Nanobody variants against a Nif11 domain-containing protein

The target is a Nif11 domain-containing protein from Methylococcaceae, or possibly one domain of it: MISSFREALEQARAALPDSSFAKQEGIDPELIHRINAALGSTDTNDAQLKQLLIESRIALPTAWQNHGGCSEELLDTIDRAILK

The starting binder is a nanobody (VHH) of 125 residues: QVQLQESGGGLVQAGGSLRLSCTTSGFTSDLTLISWFRQAPGEEREFVGEINVKTGYTRYADSVKGRFTISRDNAKNTFYLQMNSLKTEDTAVYYCARLGTDLPYGFFPGGLNPWGQGTQVTVSS

Folding the sequences together gives this model.
């Protein structure tokens, strides 16, 4: 059973840069590593997924500042998942 | 527990300006968004804008772009919402909110965030 936090985090990850480009977009590369590790493990609990989702929500608008802005639909999806 | 206090609301004529303040009760982490929301009577709470504390990047609702600006006073842990070219539809109670990883997981249990009293902005024609 895939948690709603994991589903939202997967969507967030798809919209964040790869770690090799993260610093250029104003994103800590370590966040990207931690997301990849969490999504690649079945042992990651909902609290850890939610924390990474919150960090992703904070980072996403900055990551897209020079690319026309982050999708409002994605941000709404993440916000709904965090606020449940 | 971090707490937010809104102030600076009042009565203003259309076309006028106001600056709202959001004062935090303590140290604000770099991993934080500060957001402004508003709620008119009988309506749902509406996003107004947000600022990433670390990077300073701001994002605004379409209805306020070009008229409202968020900024911070680093020395006072205070965030501002500068509202220019006010319209009667801007009439609402304005709230600030914080999203950060330094909050206990229970601070937003089930998606609820305890809102403060807010600050009333009334724009007369």
């Amino acid at each position: 059973m895939i948690s709603s936090f994991r589903e939202a985090l997967e969507q967030a990850r798809a919209a964040l840069p790869d770690s090799s480009f993260a610093k250029q977009e104003g994103i800590d590369p370590e966040l990207i590593h931690r997301i990849n590790a969490a999504l690649g493990s079945t042992d990651t609990n909902d609290a850890q997924l939610k924390q990474l989702l919150i960090e992703s929500r904070i980072a996403l608008p900055t990551a897209w500042q020079n690319h026309g802005g982050c999708s409002e639909e994605l941000l709404d999806t993440i916000d709904r998942a965090i606020l449940k | 527990q971090v707490q937010l206090q809104e102030s600076g609301g009042g009565l203003v004529q259309a076309g006028g300006s106001l600056r709202l303040s959001c004062t935090t009760s303590g140290f604000t982490s770099d991993l934080t968004l500060i957001s402004w929301f508003r709620q008119a009577p009988g309506e749902e709470r509406e996003f107004v804008g947000e600022i990433n504390v670390k990077t300073g990047y701001t994002r605004y609702a379409d209805s306020v772009k070009g008229r409202f600006t968020i900024s911070r006073d680093n020395a006072k842990n205070t965030f501002y919402l500068q509202m220019n070219s006010l319209k009667t539809e801007d009439t609402a109670v304005y709230y600030c909110a914080r999203l950060g990883t330094d909050l206990p997981y229970g601070f937003f249990p089930g998606g609820l965030n305890p809102w403060g009293q807010g600050t009333q902005v009334t724009v007369s024609s």

The site is mostly helical. It mixes the target's nonpolar Ile54, Ile58, Pro61, Leu75, Ile82 and Leu83 with polar and charged residues, including Gln51, Glu55, Arg57, Thr62, Glu72 and Asp79. All three binding loops of the nanobody (CDR1 to CDR3) reach it. Numbering is sequential along each chain and follows no antibody scheme. Nothing here is measured: both the structures and the effects on binding are computed predictions.

The first candidate combines L33I in CDR1 with L112Y in CDR3. Binder Leu33 rests against target Ile58, while binder Leu112 only grazes target Leu83. The variant gives a gain in predicted affinity and becomes the running best. Ile33 keeps the contact with target Ile58, and Tyr112 lies against target Asp79 and Leu83, hydrogen bonding to the former. This bond may outweigh the loss of two contacts, binder Asn52 with target Thr62 and binder Leu99 with target Ile54, although neither mutation is tested alone.

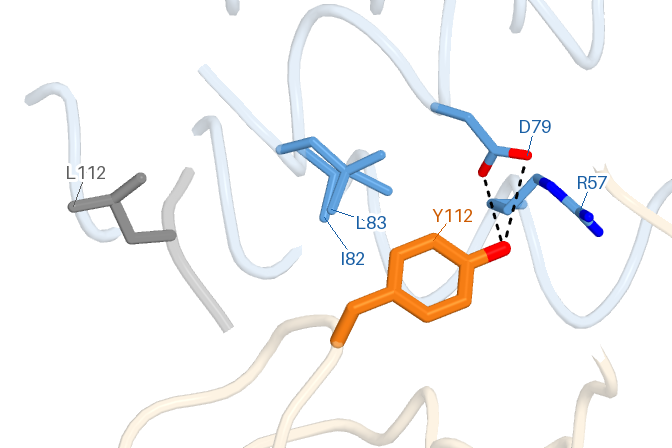
L112Y near target Arg57, Asp79, Ile82 and Leu83, with the old binder laid onto the new pose, the old side chain gray, the new one orange and target residues blue. Here and below, any dashes link polar atoms that lie close in one sampled model; some don't hold up in repeat predictions, and the text doesn't count them.

The next candidate carries T55F in CDR2 and D102Q in CDR3. Binder Thr55 touches and hydrogen bonds to target Thr62, and binder Asp102 has a backbone hydrogen bond with target Gln51. Upon these mutations, the complex is predicted to form less readily. Phe55 still touches target Thr62 but has no hydroxyl to offer it, and Gln102 only brushes target Gln51. Either lost bond could explain the decline, and the pair is dropped.

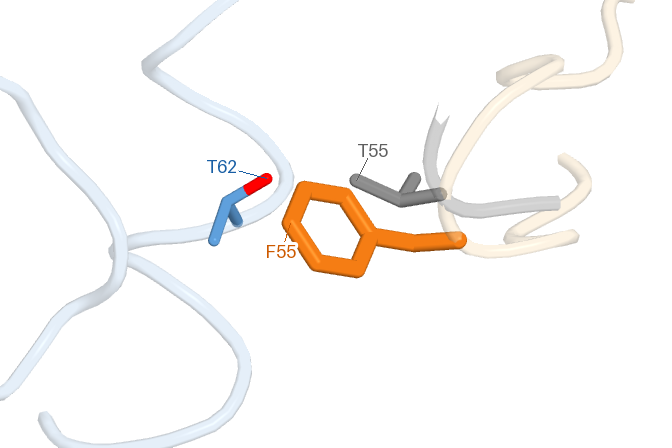
T55F beside target Thr62.

E50Q alters binder Glu50 in CDR2, which forms a salt bridge with target Arg57. The modelled interface is likely far worse than that of the running best, and the variant cannot be placed reliably on the target. Glutamine has nearly the shape of glutamate, so the missing negative charge is the probable cause.

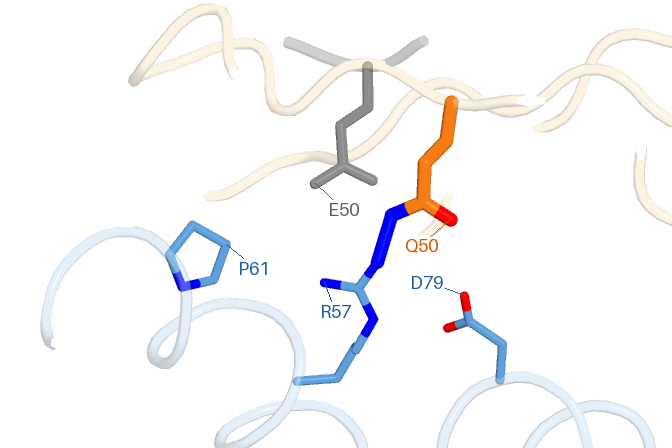
E50Q with target Arg57, Pro61 and Asp79.

I33V and R59W come together. Binder Ile33 contacts target Ile58, while binder Arg59 in CDR2 forms a salt bridge with target Glu72, leans on Leu75 and sits near the like charge of Arg57. This variant is expected to bind much more weakly than the running best. No dependable binding geometry emerges. Replacing the salt bridge with a bulky neutral ring may be responsible, though the shorter valine could contribute.

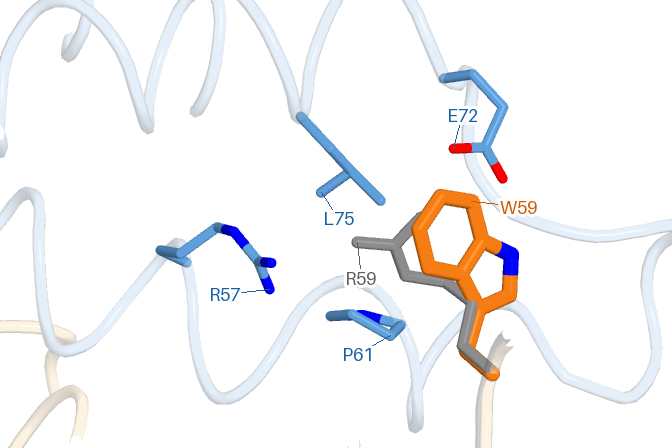
R59W laid onto the earlier design's pose, with target Arg57, Pro61, Glu72 and Leu75.

Another candidate pairs E50S with G110Y. Binder Glu50 is the partner of target Arg57, and binder Gly110 in CDR3 lightly touches target Lys50 and Ile54. The result is a large loss of predicted affinity, with the binder's placement uncertain. Serine is short and neutral, and removal of the salt bridge may suffice as an explanation, as it does for E50Q.

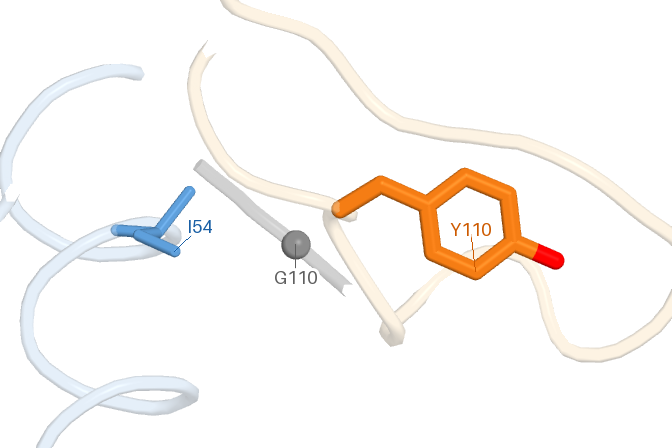
G110Y beside target Ile54.

I33D and T55G change the binder's contact with target Ile58 and one of its hydrogen bonds to target Thr62, respectively. With both, the complex is predicted to form far less readily, and its arrangement is unresolved. Aspartate would put a charge against a nonpolar side chain, and glycine removes the bonding hydroxyl, so both are plausible causes.

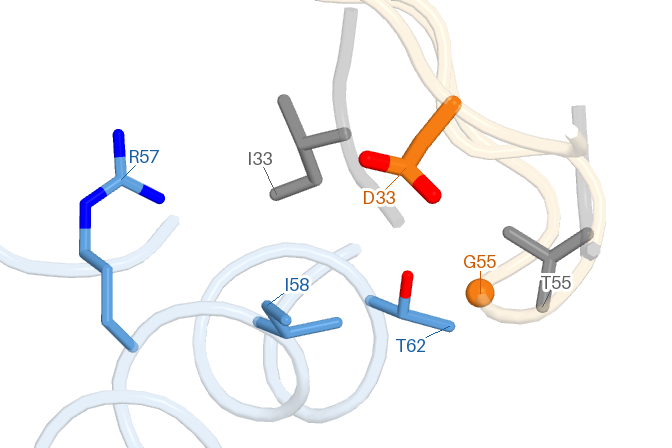
T55G and I33D laid onto the earlier design's pose, with target Arg57, Ile58 and Thr62.

L31Y is tried with L99H. Binder Leu31 in CDR1 just reaches target Ile58, whereas binder Leu99 in CDR3 nestles against target Arg57, Ile58 and Ile82. The computed interface is likely much poorer than that of the running best, and its contacts cannot be trusted. A polar histidine may be ill suited to this largely hydrophobic patch, but this candidate does not separate the two mutations.

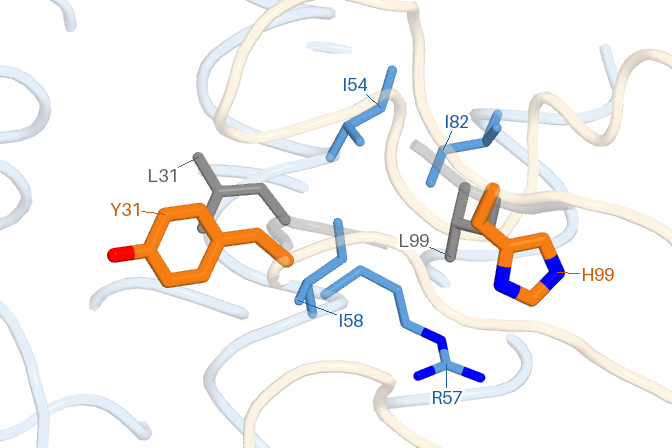
L99H and L31Y laid onto the earlier design's pose, with target Ile54, Arg57, Ile58 and Ile82.

E50W places tryptophan where binder Glu50 pairs with target Arg57. The variant is predicted to show far weaker binding than the running best, again without a reliable placement. Glutamine, serine and tryptophan differ widely in size but all lack a charge, which suggests that this position needs its carboxylate.

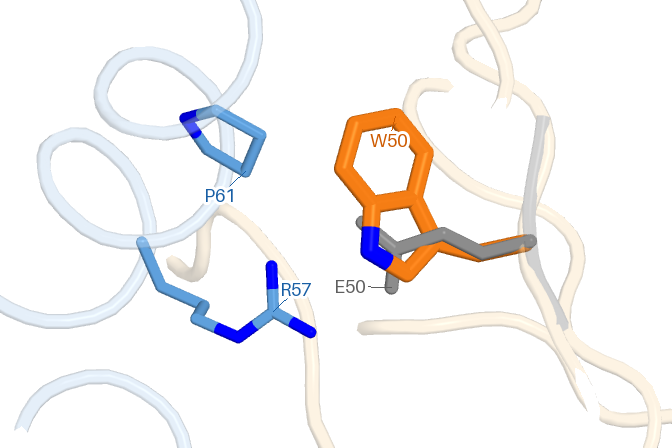
E50W laid onto the earlier design's pose, with target Arg57 and Pro61.

Y57N and R59I both fall in CDR2. Binder Tyr57 covers target Pro61 and Gln65, and binder Arg59 engages target Glu72 and Leu75. Predicted affinity drops sharply, and no clear docked arrangement is found. The pair removes an aromatic surface and a salt bridge at once, and either could matter.

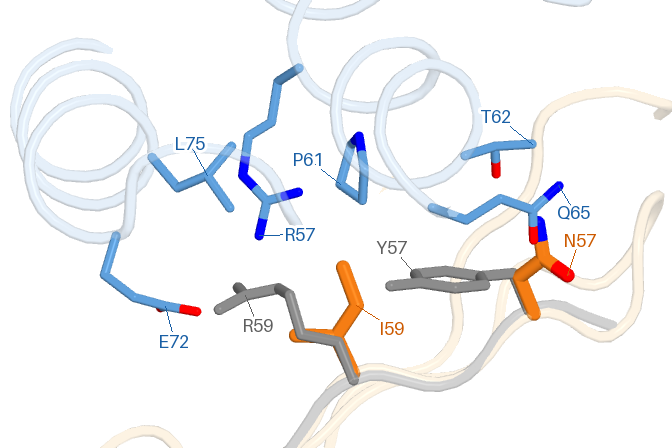
R59I and Y57N laid onto the earlier design's pose, with target Arg57, Pro61, Thr62, Gln65, Glu72 and Leu75.

L31V is combined with F107Y. Binder Leu31 has only a glancing contact with target Ile58, and binder Phe107 in CDR3 has no consistent partner on the target. Upon these mutations, the complex is predicted to form more readily, and both join L33I and L112Y in the running best. Val31 skims target Glu55 and Ile58, while Tyr107 makes no lasting contact. Target Gln51 gains a hydrogen bond from binder Asp102 and loses its packing with binder Thr101. These small shifts do not clearly explain the gain.

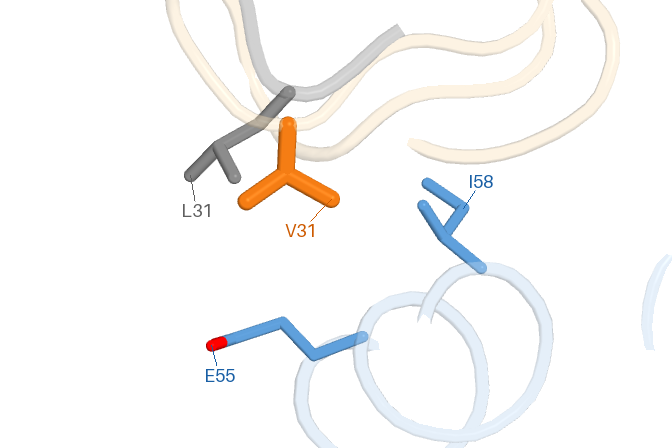
L31V with target Glu55 and Ile58.

T32M in CDR1 accompanies G110Y in the following candidate. Binder Thr32 brushes target Ile58, and binder Gly110 lies at the edge of contact with target Lys50, Gln51 and Ile54. The modelled interface is likely worse than that of the running best. Met32 remains marginal, and Tyr110 settles against target Gln51 and Ile54. However, binder Asp102 loses its hydrogen bonds to target Gln51, and binder Thr101 its packing with target Glu55. The added ring may gain its contacts at the expense of the rest of CDR3, though the methionine could share the blame.

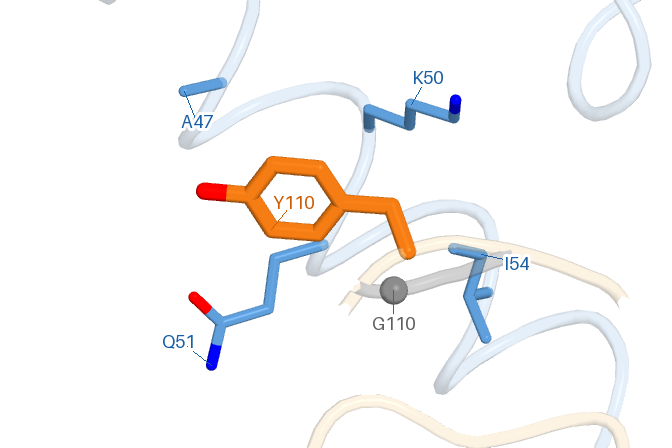
G110Y with target Ala47, Lys50, Gln51 and Ile54.

P104S changes binder Pro104, a CDR3 residue with no persistent target contact. The variant is expected to bind on par with the running best and is not carried forward. Ser104 likewise finds no partner, which may be why the change is tolerated. Binder Thr101 regains its packing with target Gln51 as binder Asp102 gives up its hydrogen bonds there.

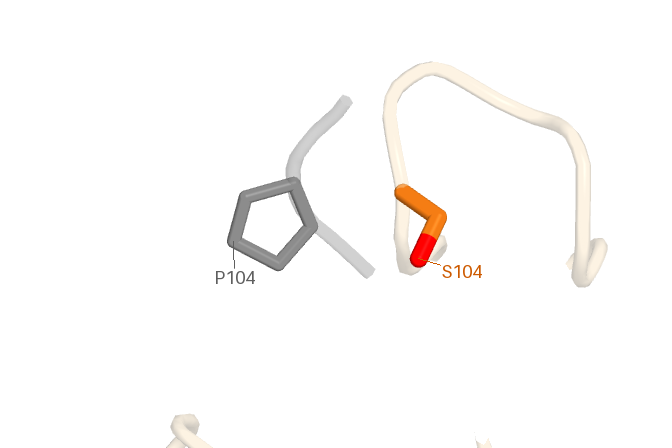
P104S, with no target residue close enough to be drawn.

T101D replaces binder Thr101 in CDR3, which sits against target Ile54 and Glu55. It brings a large loss of predicted affinity. Asp101 contacts target Glu55 and Ile58, placing two carboxylates close together. Their repulsion probably disturbs the loop, since binder Leu99 also parts from target Ile82 and binder Asp102 no longer bonds to target Gln51.

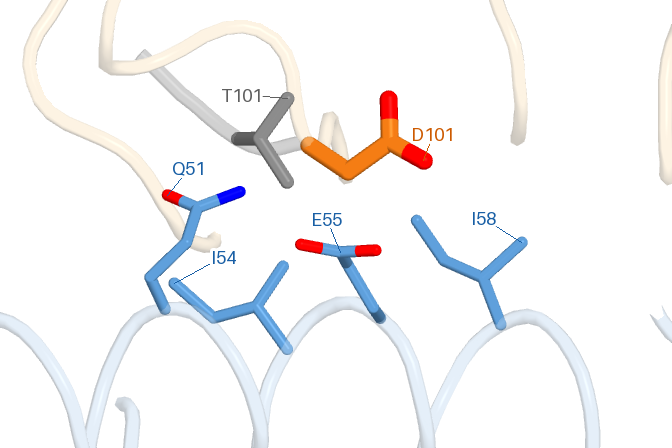
T101D with target Gln51, Ile54, Glu55 and Ile58.

Y57Q and Y112H exchange two binder tyrosines. Tyr57 lies over target Pro61 and Gln65, while Tyr112 at this stage hydrogen bonds to target Arg57 and Asp79 and touches Leu83. After the exchange, the complex is predicted to form much less readily, and its geometry is uncertain. Glutamine lacks the flat ring and histidine lacks tyrosine's reach, so either may be at fault.

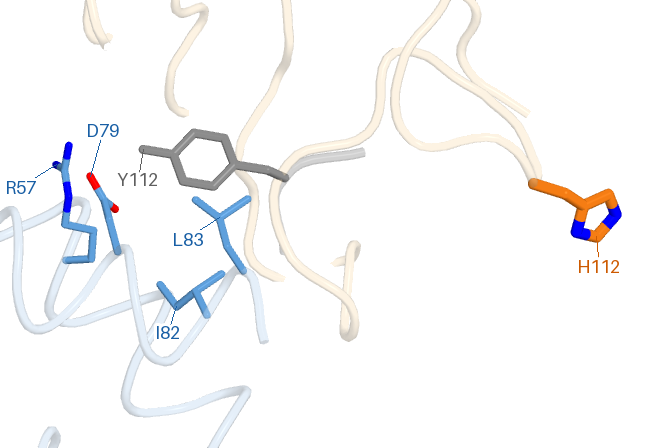
Y112H laid onto the earlier design's pose, with target Arg57, Asp79, Ile82 and Leu83.

V31Y enlarges binder Val31, which only skims target Glu55 and Ile58. The computed interface is likely better than that of the running best, and the mutation is kept. Tyr31 lies against both target residues and hydrogen bonds to the backbone of Glu55, and binder Thr55 gains packing with target Thr62. The longer side chain appears to span a gap that leucine and valine leave open. This also points to L99H as the likelier problem in the earlier pairing with L31Y.

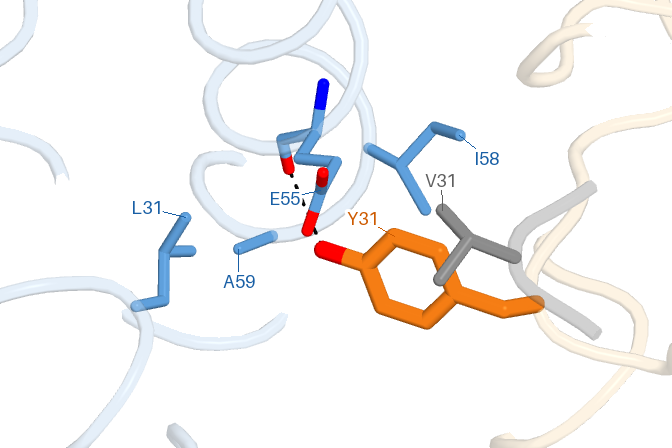
V31Y with the target's Leu31, Glu55, Ile58 and Ala59.

N52M alters binder Asn52 in CDR2, which in the running best hydrogen bonds to target Thr62 and the backbone of target Ile58. Binding is expected to be far weaker than for the running best. Met52 touches target Pro61 but makes neither bond, and binder Tyr31 loses its hold on target Glu55 and Ile58. A new salt bridge from binder Arg59 to target Asp79 does not compensate. The asparagine's amide may help position both CDR1 and CDR2.

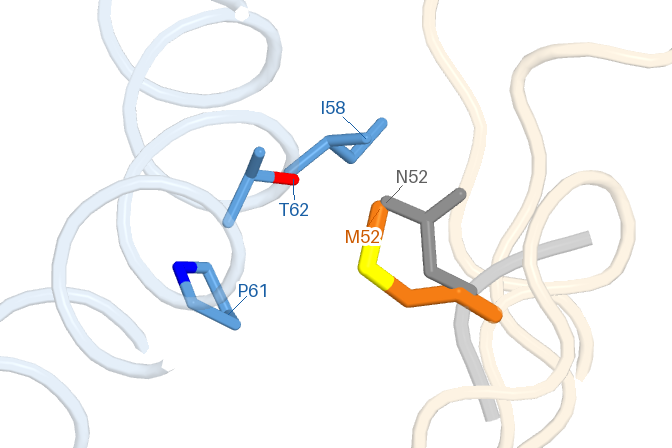
N52M with target Ile58, Pro61 and Thr62.

R59K substitutes lysine for binder Arg59, which pairs with target Glu72 and rests on target Pro61 and Leu75, near Arg57. The variant shows a large loss of predicted affinity. Lys59 touches target Glu72 and Leu75 without a salt bridge, and binder Asp62 comes near the like charge of Glu72. Hydrogen bonds from binder Thr55 to target Thr62 and binder Tyr112 to target Arg57 disappear, although binder Thr101 and Pro109 gain contacts with target Ile54 and Ala47, respectively. Positive charge alone seems insufficient without arginine's length and broad guanidinium group.

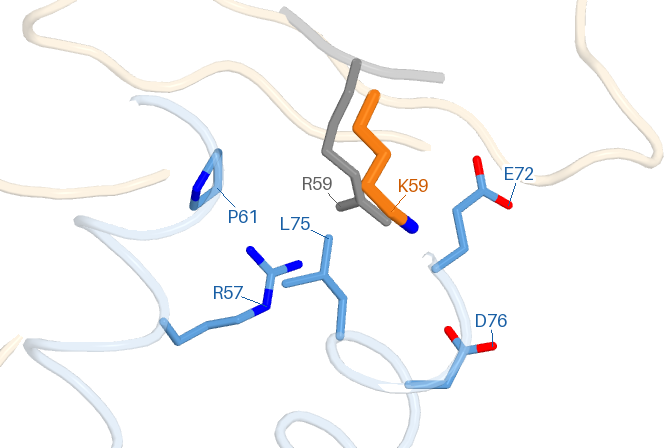
R59K with target Arg57, Pro61, Glu72, Leu75 and Asp76.

The best design overall is the V31Y candidate, which differs from the start by L31Y, L33I, F107Y and L112Y. Its interface is modelled with confidence, and it is predicted to bind far better than the starting nanobody.

Its sequence is: QVQLQESGGGLVQAGGSLRLSCTTSGFTSDYTIISWFRQAPGEEREFVGEINVKTGYTRYADSVKGRFTISRDNAKNTFYLQMNSLKTEDTAVYYCARLGTDLPYGYFPGGYNPWGQGTQVTVSS

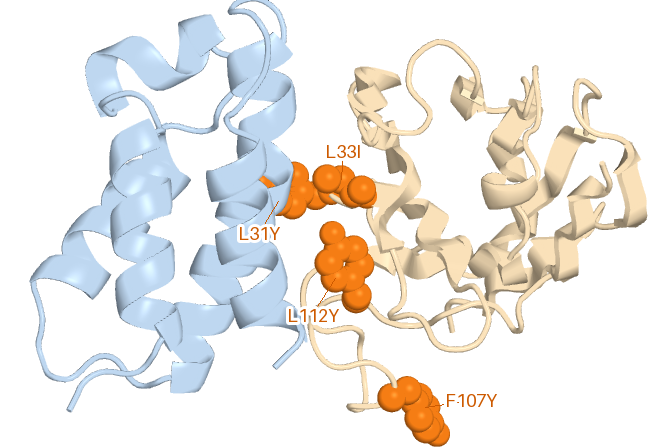
The whole final complex, with the target pale blue, the binder pale orange and the side chains that differ from the start as orange spheres.

Against this target, the predictions favor nonpolar contacts around target Ile58, surrounded by closely matched polar ones. Binder Ile33 and Leu99 supply the aliphatic surface. In CDR2, the favored residues are an acidic Glu50 for target Arg57, an arginine at 59 for target Glu72, and the small hydrogen-bonding Asn52 and Thr55 for target Thr62. Tyrosine suits binder position 31, where it reaches the backbone of target Glu55. It also appears to suit position 112, facing target Arg57 and Asp79, and position 57, over target Pro61 and Gln65. The evidence for binder positions 33, 55, 57, 99 and 112 comes only from paired mutations and is less certain.

The predictions disfavor neutralizing binder Glu50, replacing Arg59 even with lysine, trading CDR2 hydrogen bonds for hydrophobic bulk, and putting an acid at position 101 beside target Glu55. More tentatively, they argue against polar side chains at binder positions 33 and 99 and a large ring at 110.